User: The target is the bacterial ATP-dependent Clp protease adapter protein: MLYFDRNKNFDLLSKAIIDKELKDLFQTEKSKKYAVILHNDRFNSVEYVTKVIKDVFNYSMSKSIWLMLKAHFTGKSTLWIGSQKKAEEKKNKMISYGPDPGMVHRGAQPLQVTVEQCE

The starting nanobody, numbered sequentially along its chain: QVQLQESGGGLVAAGGSLRLSCAASGNISSFLIMGWYRQAPGKERELVASITSDGNTVYADSVKGRFTISRDNAKNTVYLAMASLKPEDTAVYYCAAGRYISPAGAPSLAGMYQYWGQGTQVTVSS

Modelled complex:
């Protein structure tokens, strides 16, 4: 039985239950945010890393430099936050650029990118 | 030819504050990146703080929460506000600026910064 009281309380209780279920669903999906994280890289050039960030996320040159610097100096950089599906797509696109062609002979590998669930 | 001139260094007691200034002979809005680096005796030059042309900042972990980089395009100047200074902050502080990213072929800052100041000494006494 969905409702305890007659029509008015039935409508309020039904709406409150439905609203709570919708709110819980939205909070669950809202709390399921994923970060695309770039990890520090000793071999790919700062220019190459910046270019890949700019191309994949359509950021400005200045923002792309900023995000590259965070990875370079602090060990990792959160590039983007959103749904798991889109985060995985952006990660795969970054990796698909491969290693810096000018640095392959020095051991460059594709960019080290992870998708991690946000707190 | 762009010239960068640091000022505001000096001797300060631990826990004190200083504000470094970097005056540029050119329009600082034309740089992609500006920043402060420091070098202590016997150590390599390290990042302190940087700021991009659109105002985004990066700080070294050792100074985060204590130092603030900012820019004033009208005065053509970049600042480093330093608070809660520690003896470990003792170093020569250099202003640096980059107009473009050179494909220098190395994962280094040499391709990021084309202009460097002469440095200003900061000494923090214990």
């Amino acid at each position: 039985m969905l409702y305890f009281d007659r029509n008015k309380n039935f409508d309020l209780l039904s709406k409150a239950i439905i609203d709570k279920e919708l709110k819980d669903l939205f909070q669950t999906e809202k709390s399921k945010k994923y970060a695309v994280i770039l990890h520090n890289d000793r071999f790919n050039s700062v220019e190459y890393v910046t270019k890949v960030i700019k191309d994949v996320f359509n950021y400005s040159m200045s923002k792309s430099i900023w995000l590259m610097l965070k990875a370079h100096f602090t060990g990792k950089s959160t590039l983007w936050i959103g749904s798991q599906k889109k985060a995985e797509e952006k990660k795969n696109k970054m990796i698909s650029y491969g290693p810096d062609p000018g640095m392959v002979h020095r051991g460059a590998q594709p960019l080290q990118v992870t998708v991690e669930q946000c707190e | 030819q762009v010239q960068l001139q640091e000022s505001g260094g000096g001797l300060v007691a631990a826990g004190g504050s200083l504000r470094l200034s970097c005056a540029a002979s050119g329009n600082i809005s034309s740089f992609l990146i500006m920043g402060w680096y420091r070098q202590a005796p016997g150590k390599e030059r390290e990042l302190v703080a940087s700021i991009t042309s659109d105002g985004n900042t990066v700080y070294a972990d050792s100074v985060k929460g204590r130092f603030t980089i900012s820019r004033d395009n009208a005065k053509n100047t970049v600042y480093l506000a330093m608070a809660s200074l520690k003896p470990e902050d003792t170093a020569v502080y250099y202003c640096a600026a980059g107009r473009y990213i050179s494909p220098a072929g190395a994962p280094s800052l040499a391709g990021m910064y084309q202009y460097w100041g002469q440095g200003t000494q900061v000494t923090v006494s214990s």

Expert: Every structure and every change in binding here is predicted, not measured.

User: The binder's Asn56, in CDR2, rests against the target's Trp66. What is the predicted binding consequence of p.Asn56Trp?

Expert: None. The new tryptophan keeps that contact and reaches the target's Lys63, while the binder's Asp54 loses its hydrogen bond to the target's Ser60. A large ring apparently fits here without a net gain, so the starting sequence remains the working design.

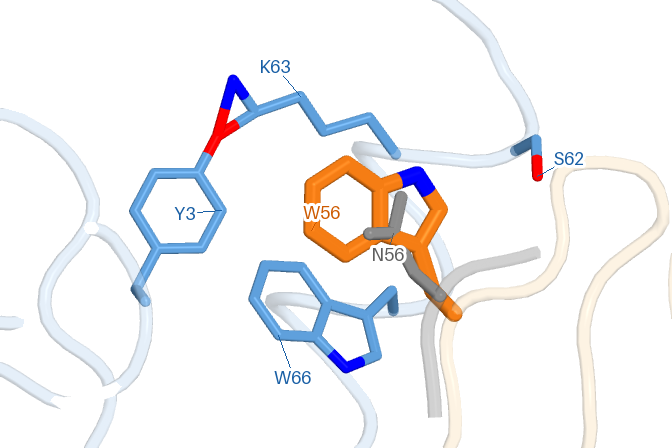
The p.Asn56Trp site with Lys63 and Trp66, showing the old side chain in gray, the new in orange and target residues in blue. Throughout, dashed lines are the polar contacts of just the one model drawn; the text follows the consensus of the predictions, so the two can differ.

User: How would you describe the impact of p.Thr52Ile + p.Ser53Asn + p.Pro103Asp + p.Ala106Leu? Thr52 lies against the target's Ser62 and Trp66, and Ser53 hydrogen-bonds to that serine. In CDR3, Pro103 grazes the target's Glu47, and Ala106 its Ser45, Val46 and Met103.

Expert: Negligible, most likely. Ile52 adds the target's Leu69 and Asn53 keeps the hydrogen bond, but Asp103 brings a negative charge near Glu47. The binder's Leu32 and Asp54 also lose the target's Met61 and Ser60, respectively. Gains and losses may cancel.

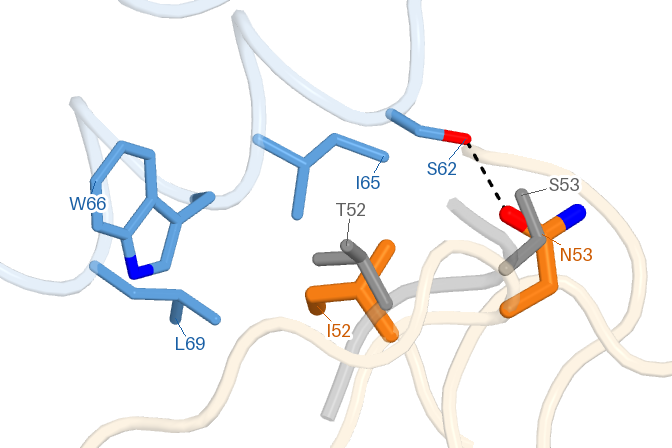
The p.Thr52Ile and p.Ser53Asn sites with target Ser62, Ile65, Trp66 and Leu69.

User: Evaluate the effect on affinity of p.Ser53Asn + p.Thr57Met + p.Val58Leu + p.Tyr59Asn. Ser53 bonds to the target's Ser62, Thr57's backbone to its Trp66, and Val58 meets its Leu69. Tyr59 has no consistent partner.

Expert: No discernible effect is predicted. Both hydrogen bonds survive, as suits a polar replacement at 53 and a bond made by the backbone at 57. Leu58 extends to the target's Lys70 without evident benefit, and Asn59 has no regular contact either.

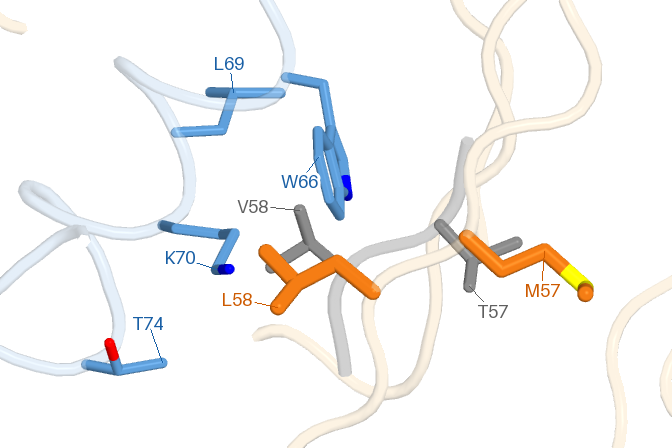
The p.Val58Leu and p.Thr57Met sites with target Trp66, Leu69, Lys70 and Thr74.

User: What happens to binding with p.Asn56Ala, which shortens the side chain lying against the target's Trp66?

Expert: Binding probably deteriorates. The complex cannot be modelled reliably, so the new contacts are unknown. Since asparagine and tryptophan both serve here, alanine may simply be too small to cover the target's ring.

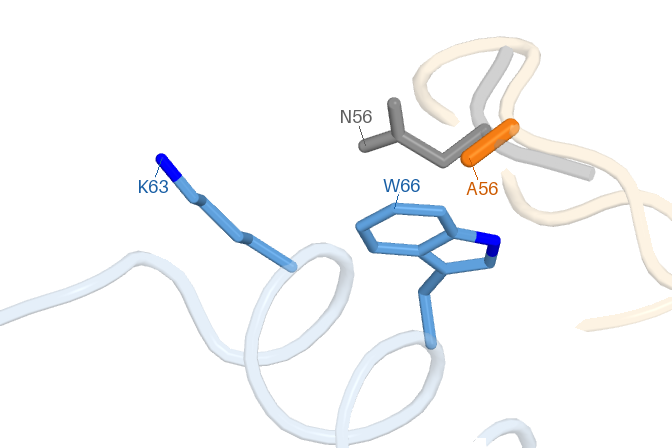
The p.Asn56Ala site with target Lys63 and Trp66.

User: Leu32, in CDR1, sits against the target's Met61 and Ile65. If p.Leu32Trp were built, would it beat the working design?

Expert: Probably not; it would fall far short. No dependable binding arrangement emerges. Leucine suits these hydrophobic helix residues, and the much larger indole may not fit beside them.

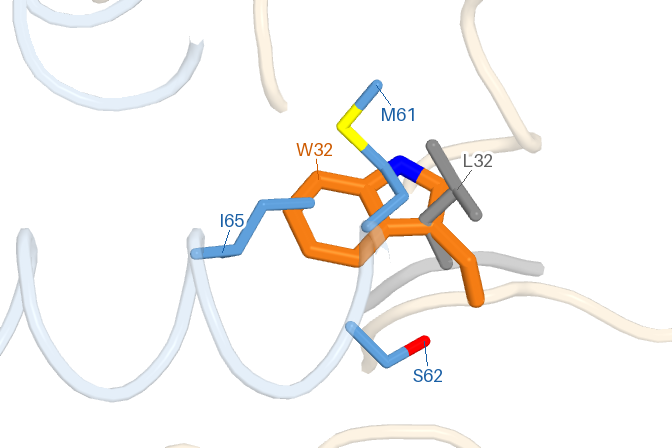
The p.Leu32Trp variant laid onto the earlier design's pose, with target Met61, Ser62 and Ile65.

User: Pro107, in CDR3, leans on the target's loop residue Arg42. Rank p.Pro107Ser against the working design: which binds more strongly?

Expert: Neither; they look equivalent in the prediction. Ser107 has no lasting contact with the target, which suggests that the proline's contact contributes little.

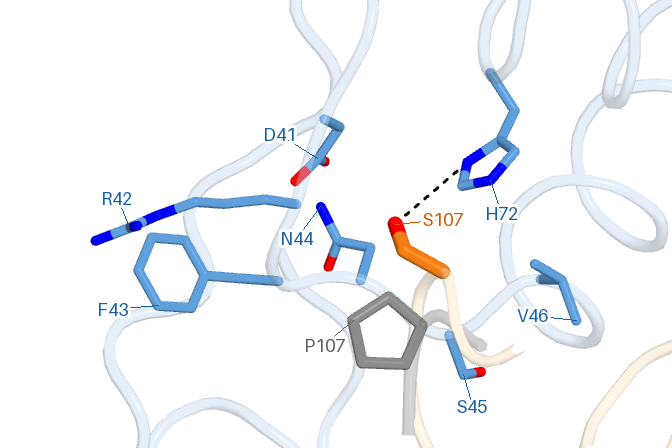
The p.Pro107Ser site with target Arg42, Phe43 and Val46.

User: Ser53 and Asp54 hydrogen-bond to the target's Ser62 and Ser60, respectively. Give the predicted consequence of p.Ser53Gly + p.Asp54Gly.

Expert: Decline. The binder's placement becomes uncertain. Adjacent glycines remove both polar side chains and may loosen CDR2, though neither mutation can be blamed individually.

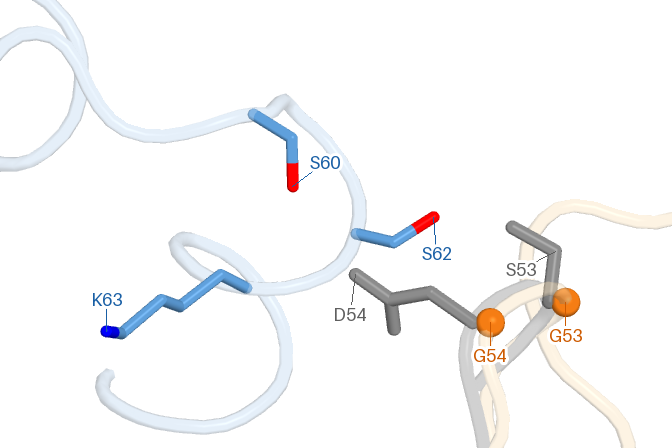
The p.Asp54Gly + p.Ser53Gly variant laid onto the earlier design's pose, with target Ser60, Ser62 and Lys63.

User: What is the impact of p.Thr52Val + p.Ala106Ser? Thr52 contacts the target's Ser62 and Trp66, while Ala106 only brushes its Ser45, Val46 and Met103.

Expert: Positive, most likely, and this becomes the working design. Val52 swaps a hydroxyl for a methyl and adds the target's hydrophobic Ile65. Ser106 forms a backbone-to-backbone hydrogen bond with the target's Val46, perhaps through a shift in the loop. Either could explain the gain, which comes despite Asp54 losing its bond to the target's Ser60.

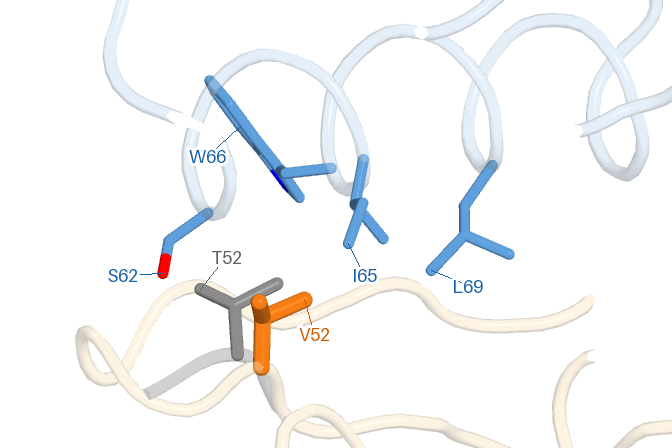
The p.Thr52Val site with target Ser62, Ile65, Trp66 and Leu69.

User: Asn56 still lies against the target's Trp66. Evaluate the effect of p.Asn56Asp on affinity.

Expert: Predicted affinity decreases sharply, and no trustworthy complex emerges. Aspartate is about the size of asparagine, so charge is the likely problem: a carboxylate is costly to shield from water against an aromatic ring.

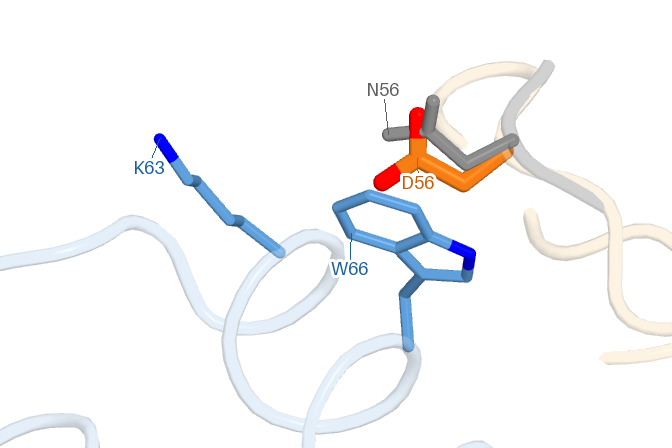
The p.Asn56Asp variant laid onto the earlier design's pose, with target Lys63 and Trp66.

User: What happens to binding with p.Val52Trp + p.Pro107Trp? Val52 touches the target's Ser62, Ile65 and Trp66, and Pro107 now touches its Arg42 and Phe43.

Expert: Binding probably deteriorates a great deal. The binder settles in a different orientation, with Trp52 against the target's Trp66, Lys70, Phe73 and Thr74, and Trp107 against its Val46, Ile65, Met68 and Leu69. One or both rings presumably cannot fit the original arrangement, and the new contacts do not compensate.

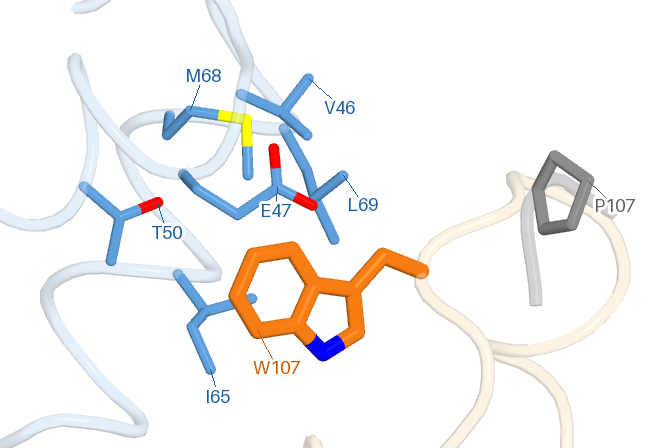
The p.Pro107Trp site with the old binder laid onto the new pose, beside target Val46, Ile65, Met68 and Leu69.

User: Leu109, in CDR3, nestles against the target's Met68, Leu69, His72 and Phe73. Would p.Leu109Val beat the working design?

Expert: Most likely, yes, and it is carried forward. Val109 gives up Met68 but keeps the others, so extra contact does not explain the gain. A more compact hydrophobic side chain may let the loop sit more comfortably against this helix.

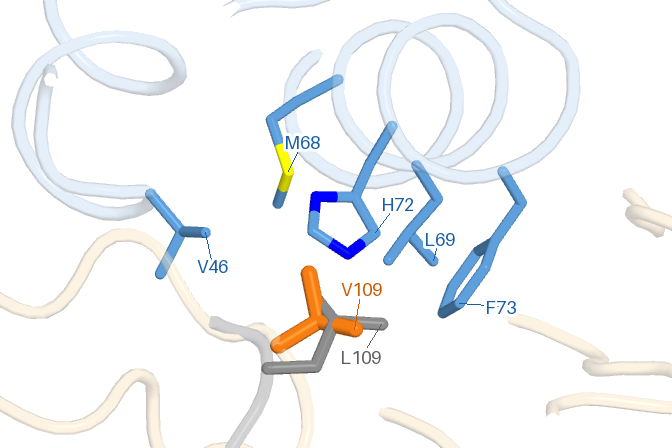
The p.Leu109Val site with target Met68, Leu69, His72 and Phe73.

User: Ser108 only skims the target's Val46. Which binds more strongly, p.Ser108Phe or the working design?

Expert: The working design, by prediction. Phe108 also just skims Val46, so the contacts do not explain the loss. The large hydrophobic ring may be left exposed or disturb the loop.

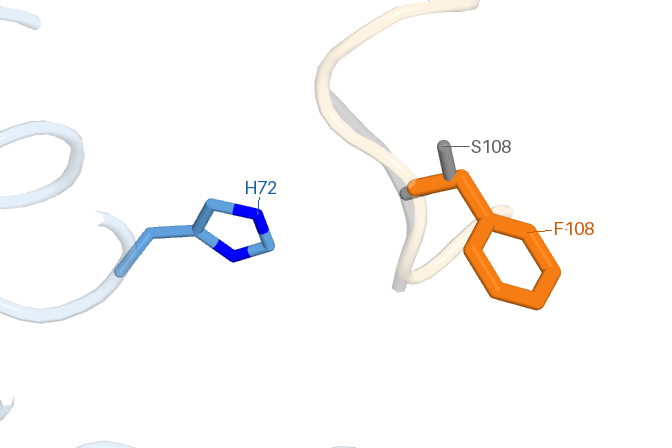
The p.Ser108Phe site with target His72.

User: What is predicted for p.Val58Pro + p.Gly105Pro + p.Ser106His + p.Pro107Ser? Val58 contacts the target's Leu69 and Phe73, and Gly105 grazes its Ser45 and Met103. Ser106 bonds to its Val46 backbone, and Pro107 meets its Arg42 and Phe43.

Expert: Decline. It is a large one, with no reliable placement of the binder. Serine at 107 was tolerated alone, so suspicion falls on the rest. The new prolines could distort their backbones, or histidine could crowd the bond to Val46.

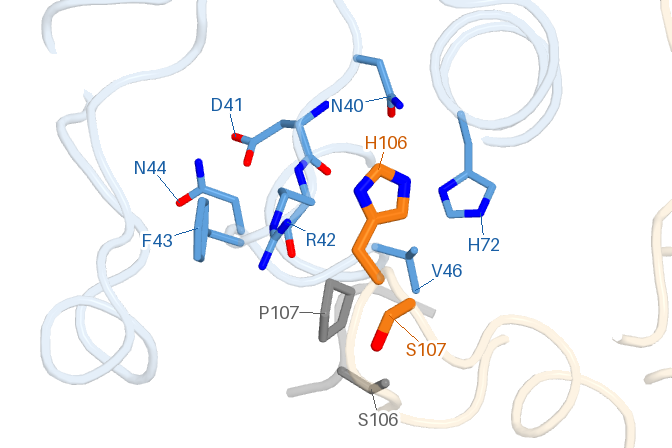
The p.Ser106His and p.Pro107Ser sites, with the variant laid onto the earlier design's pose beside target Arg42, Phe43 and Val46.

User: How would you describe the impact of p.Ser102Asn + p.Ala104Gly + p.Ser108Asn + p.Val109Pro? Ser102 brushes the target's Glu47 and Ser108 its Val46. Ala104 has no stable contact, and Val109 lies against the target's Leu69, His72 and Phe73.

Expert: Positive, most likely, making this the working design. Gly104 forms a backbone hydrogen bond to Glu47, Pro109 adds Val46 to its existing partners, and both asparagines stay peripheral. Glycine may let the loop turn toward the target while proline holds it in shape, but their contributions cannot be separated.

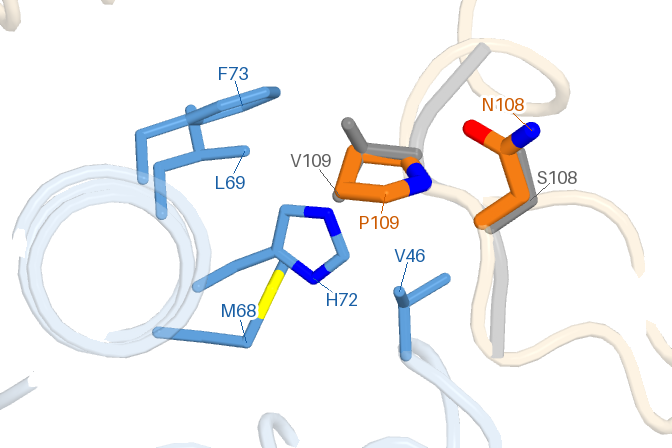
The p.Val109Pro and p.Ser108Asn sites with target Val46, Leu69, His72 and Phe73.

User: Evaluate the effect on affinity of p.Pro107Thr, where the proline rests on the target's Arg42 and Phe43.

Expert: The prediction shows no discernible effect. Thr107 keeps both contacts, so a similarly small side chain seems to do the job without the proline ring.

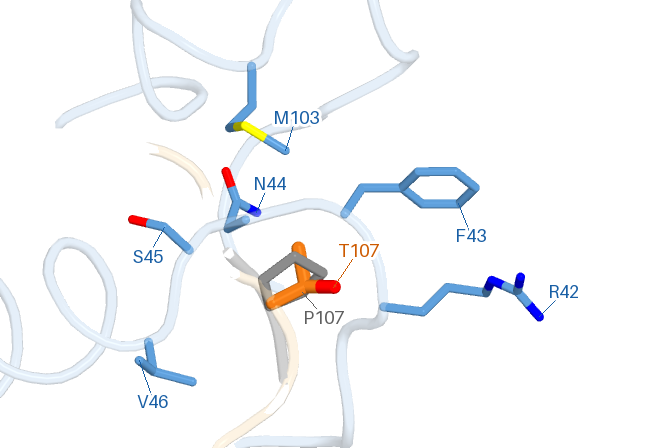
The p.Pro107Thr site with target Arg42 and Phe43.

User: What happens with p.Tyr59Phe + p.Pro107Thr? Tyr59 now lightly touches the target's Thr74, and Pro107 still meets its Arg42 and Phe43.

Expert: Binding probably stays level. Both replacements keep the same partners. As threonine alone was neutral, the tyrosine's hydroxyl appears dispensable at this edge of the interface.

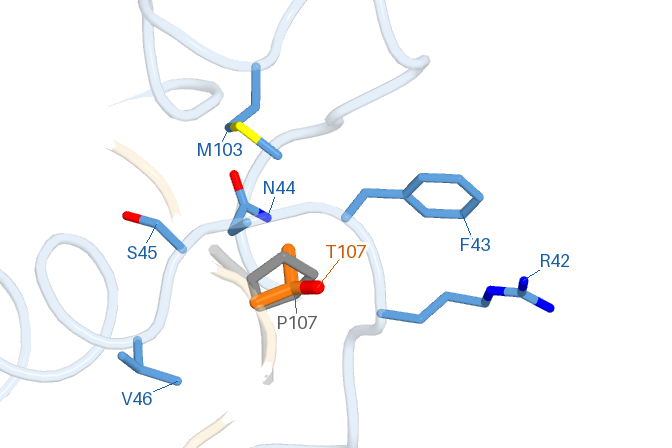
The p.Pro107Thr site in the double variant, with target Arg42 and Phe43.

User: Would p.Val52Thr + p.Asn102Ser + p.Pro107Ser + p.Asn108Ser beat the working design? Val52 contacts the target's Ser62 and Trp66, and Pro107 its Arg42 and Phe43. Asn102 and Asn108 graze its Glu47 and Val46, respectively.

Expert: Probably not; it would fall short. Thr52 retains only Trp66. Ser107 hydrogen-bonds to the Arg42 backbone and keeps Phe43, while the other serines stay marginal. The binder's Ser53 also takes over from Asp54 in bonding to Ser62. Restoring a polar group at 52 is a plausible cause, though this design does not isolate it.

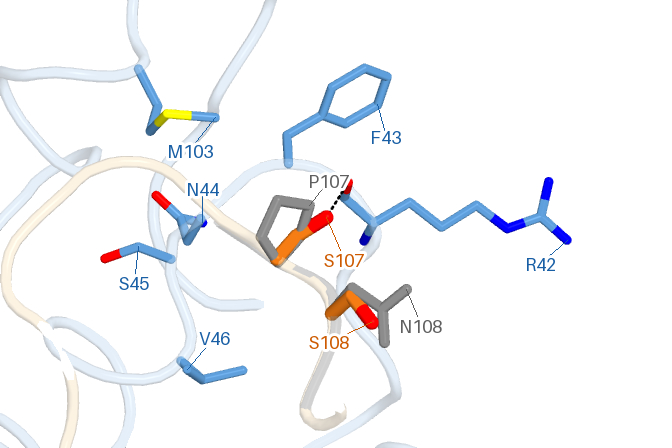
The p.Pro107Ser and p.Asn108Ser sites with target Arg42, Phe43 and Val46.

User: Gly105 makes glancing contact with the target's Ser45 and Met103. Rank p.Gly105Ser against the working design.

Expert: They look equivalent in the prediction. Ser105 brushes only Ser45, and the binder's Ser53 again replaces Asp54 as the partner of the target's Ser62. That exchange seems to cost little, and there appears to be room for a small side chain at 105.

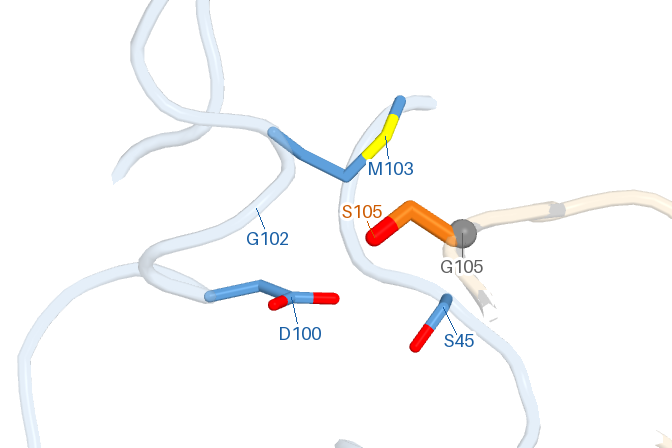
The p.Gly105Ser site with target Ser45 and Met103.

User: Which design is best overall, and what does this target want from a binder?

Expert: The best carries p.Thr52Val + p.Ser102Asn + p.Ala104Gly + p.Ala106Ser + p.Ser108Asn + p.Leu109Pro. It is predicted to bind far better than the start, with moderate confidence in the modelled interface.

Its sequence is: QVQLQESGGGLVAAGGSLRLSCAASGNISSFLIMGWYRQAPGKERELVASIVSDGNTVYADSVKGRFTISRDNAKNTVYLAMASLKPEDTAVYYCAAGRYINPGGSPNPAGMYQYWGQGTQVTVSS

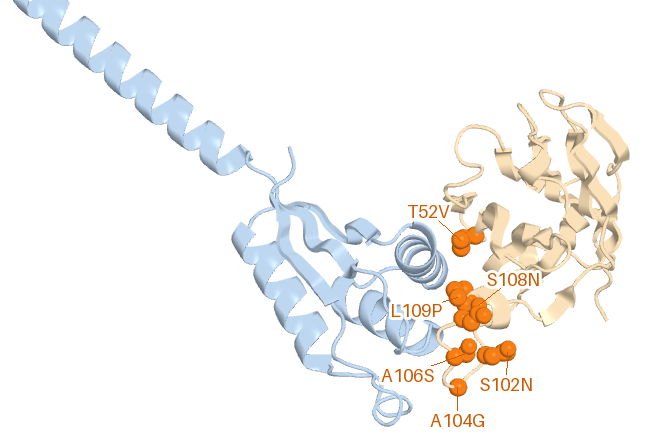
The whole final complex, with the target in pale blue, the binder in pale orange and side chains that differ from the start as orange spheres.

The predictions favor compact hydrophobic side chains over the target's helical surface. The binder's Leu32 covers Met61 and Ile65, Val52 meets Ser62 and Trp66, and Val58 meets Leu69 and Phe73. Valine or proline suits binder position 109, against the target's Leu69, His72 and Phe73, with valine the only improvement traced to a single mutation. The binder's Leu47, Ile101 and Met112 complete this surface but were never varied.

They also favor a CDR3 whose Gly104 and Ser106 make backbone hydrogen bonds to the target's Glu47 and Val46, although both arrived alongside other mutations. In CDR2, the Thr57 backbone bonds to the target's Trp66, position 56 suits an uncharged side chain larger than alanine, and a polar residue at 53 or 54 serves the target's Ser62. Binder positions 59, 105 and 107 tolerate modest changes.

The predictions argue against tryptophan at binder position 32, phenylalanine at 108, alanine or aspartate at 56, paired tryptophans at 52 and 107, and paired glycines at 53 and 54. The combination containing prolines at 58 and 105 and histidine at 106 is also best avoided. Overall, they favor a close fit over added bulk.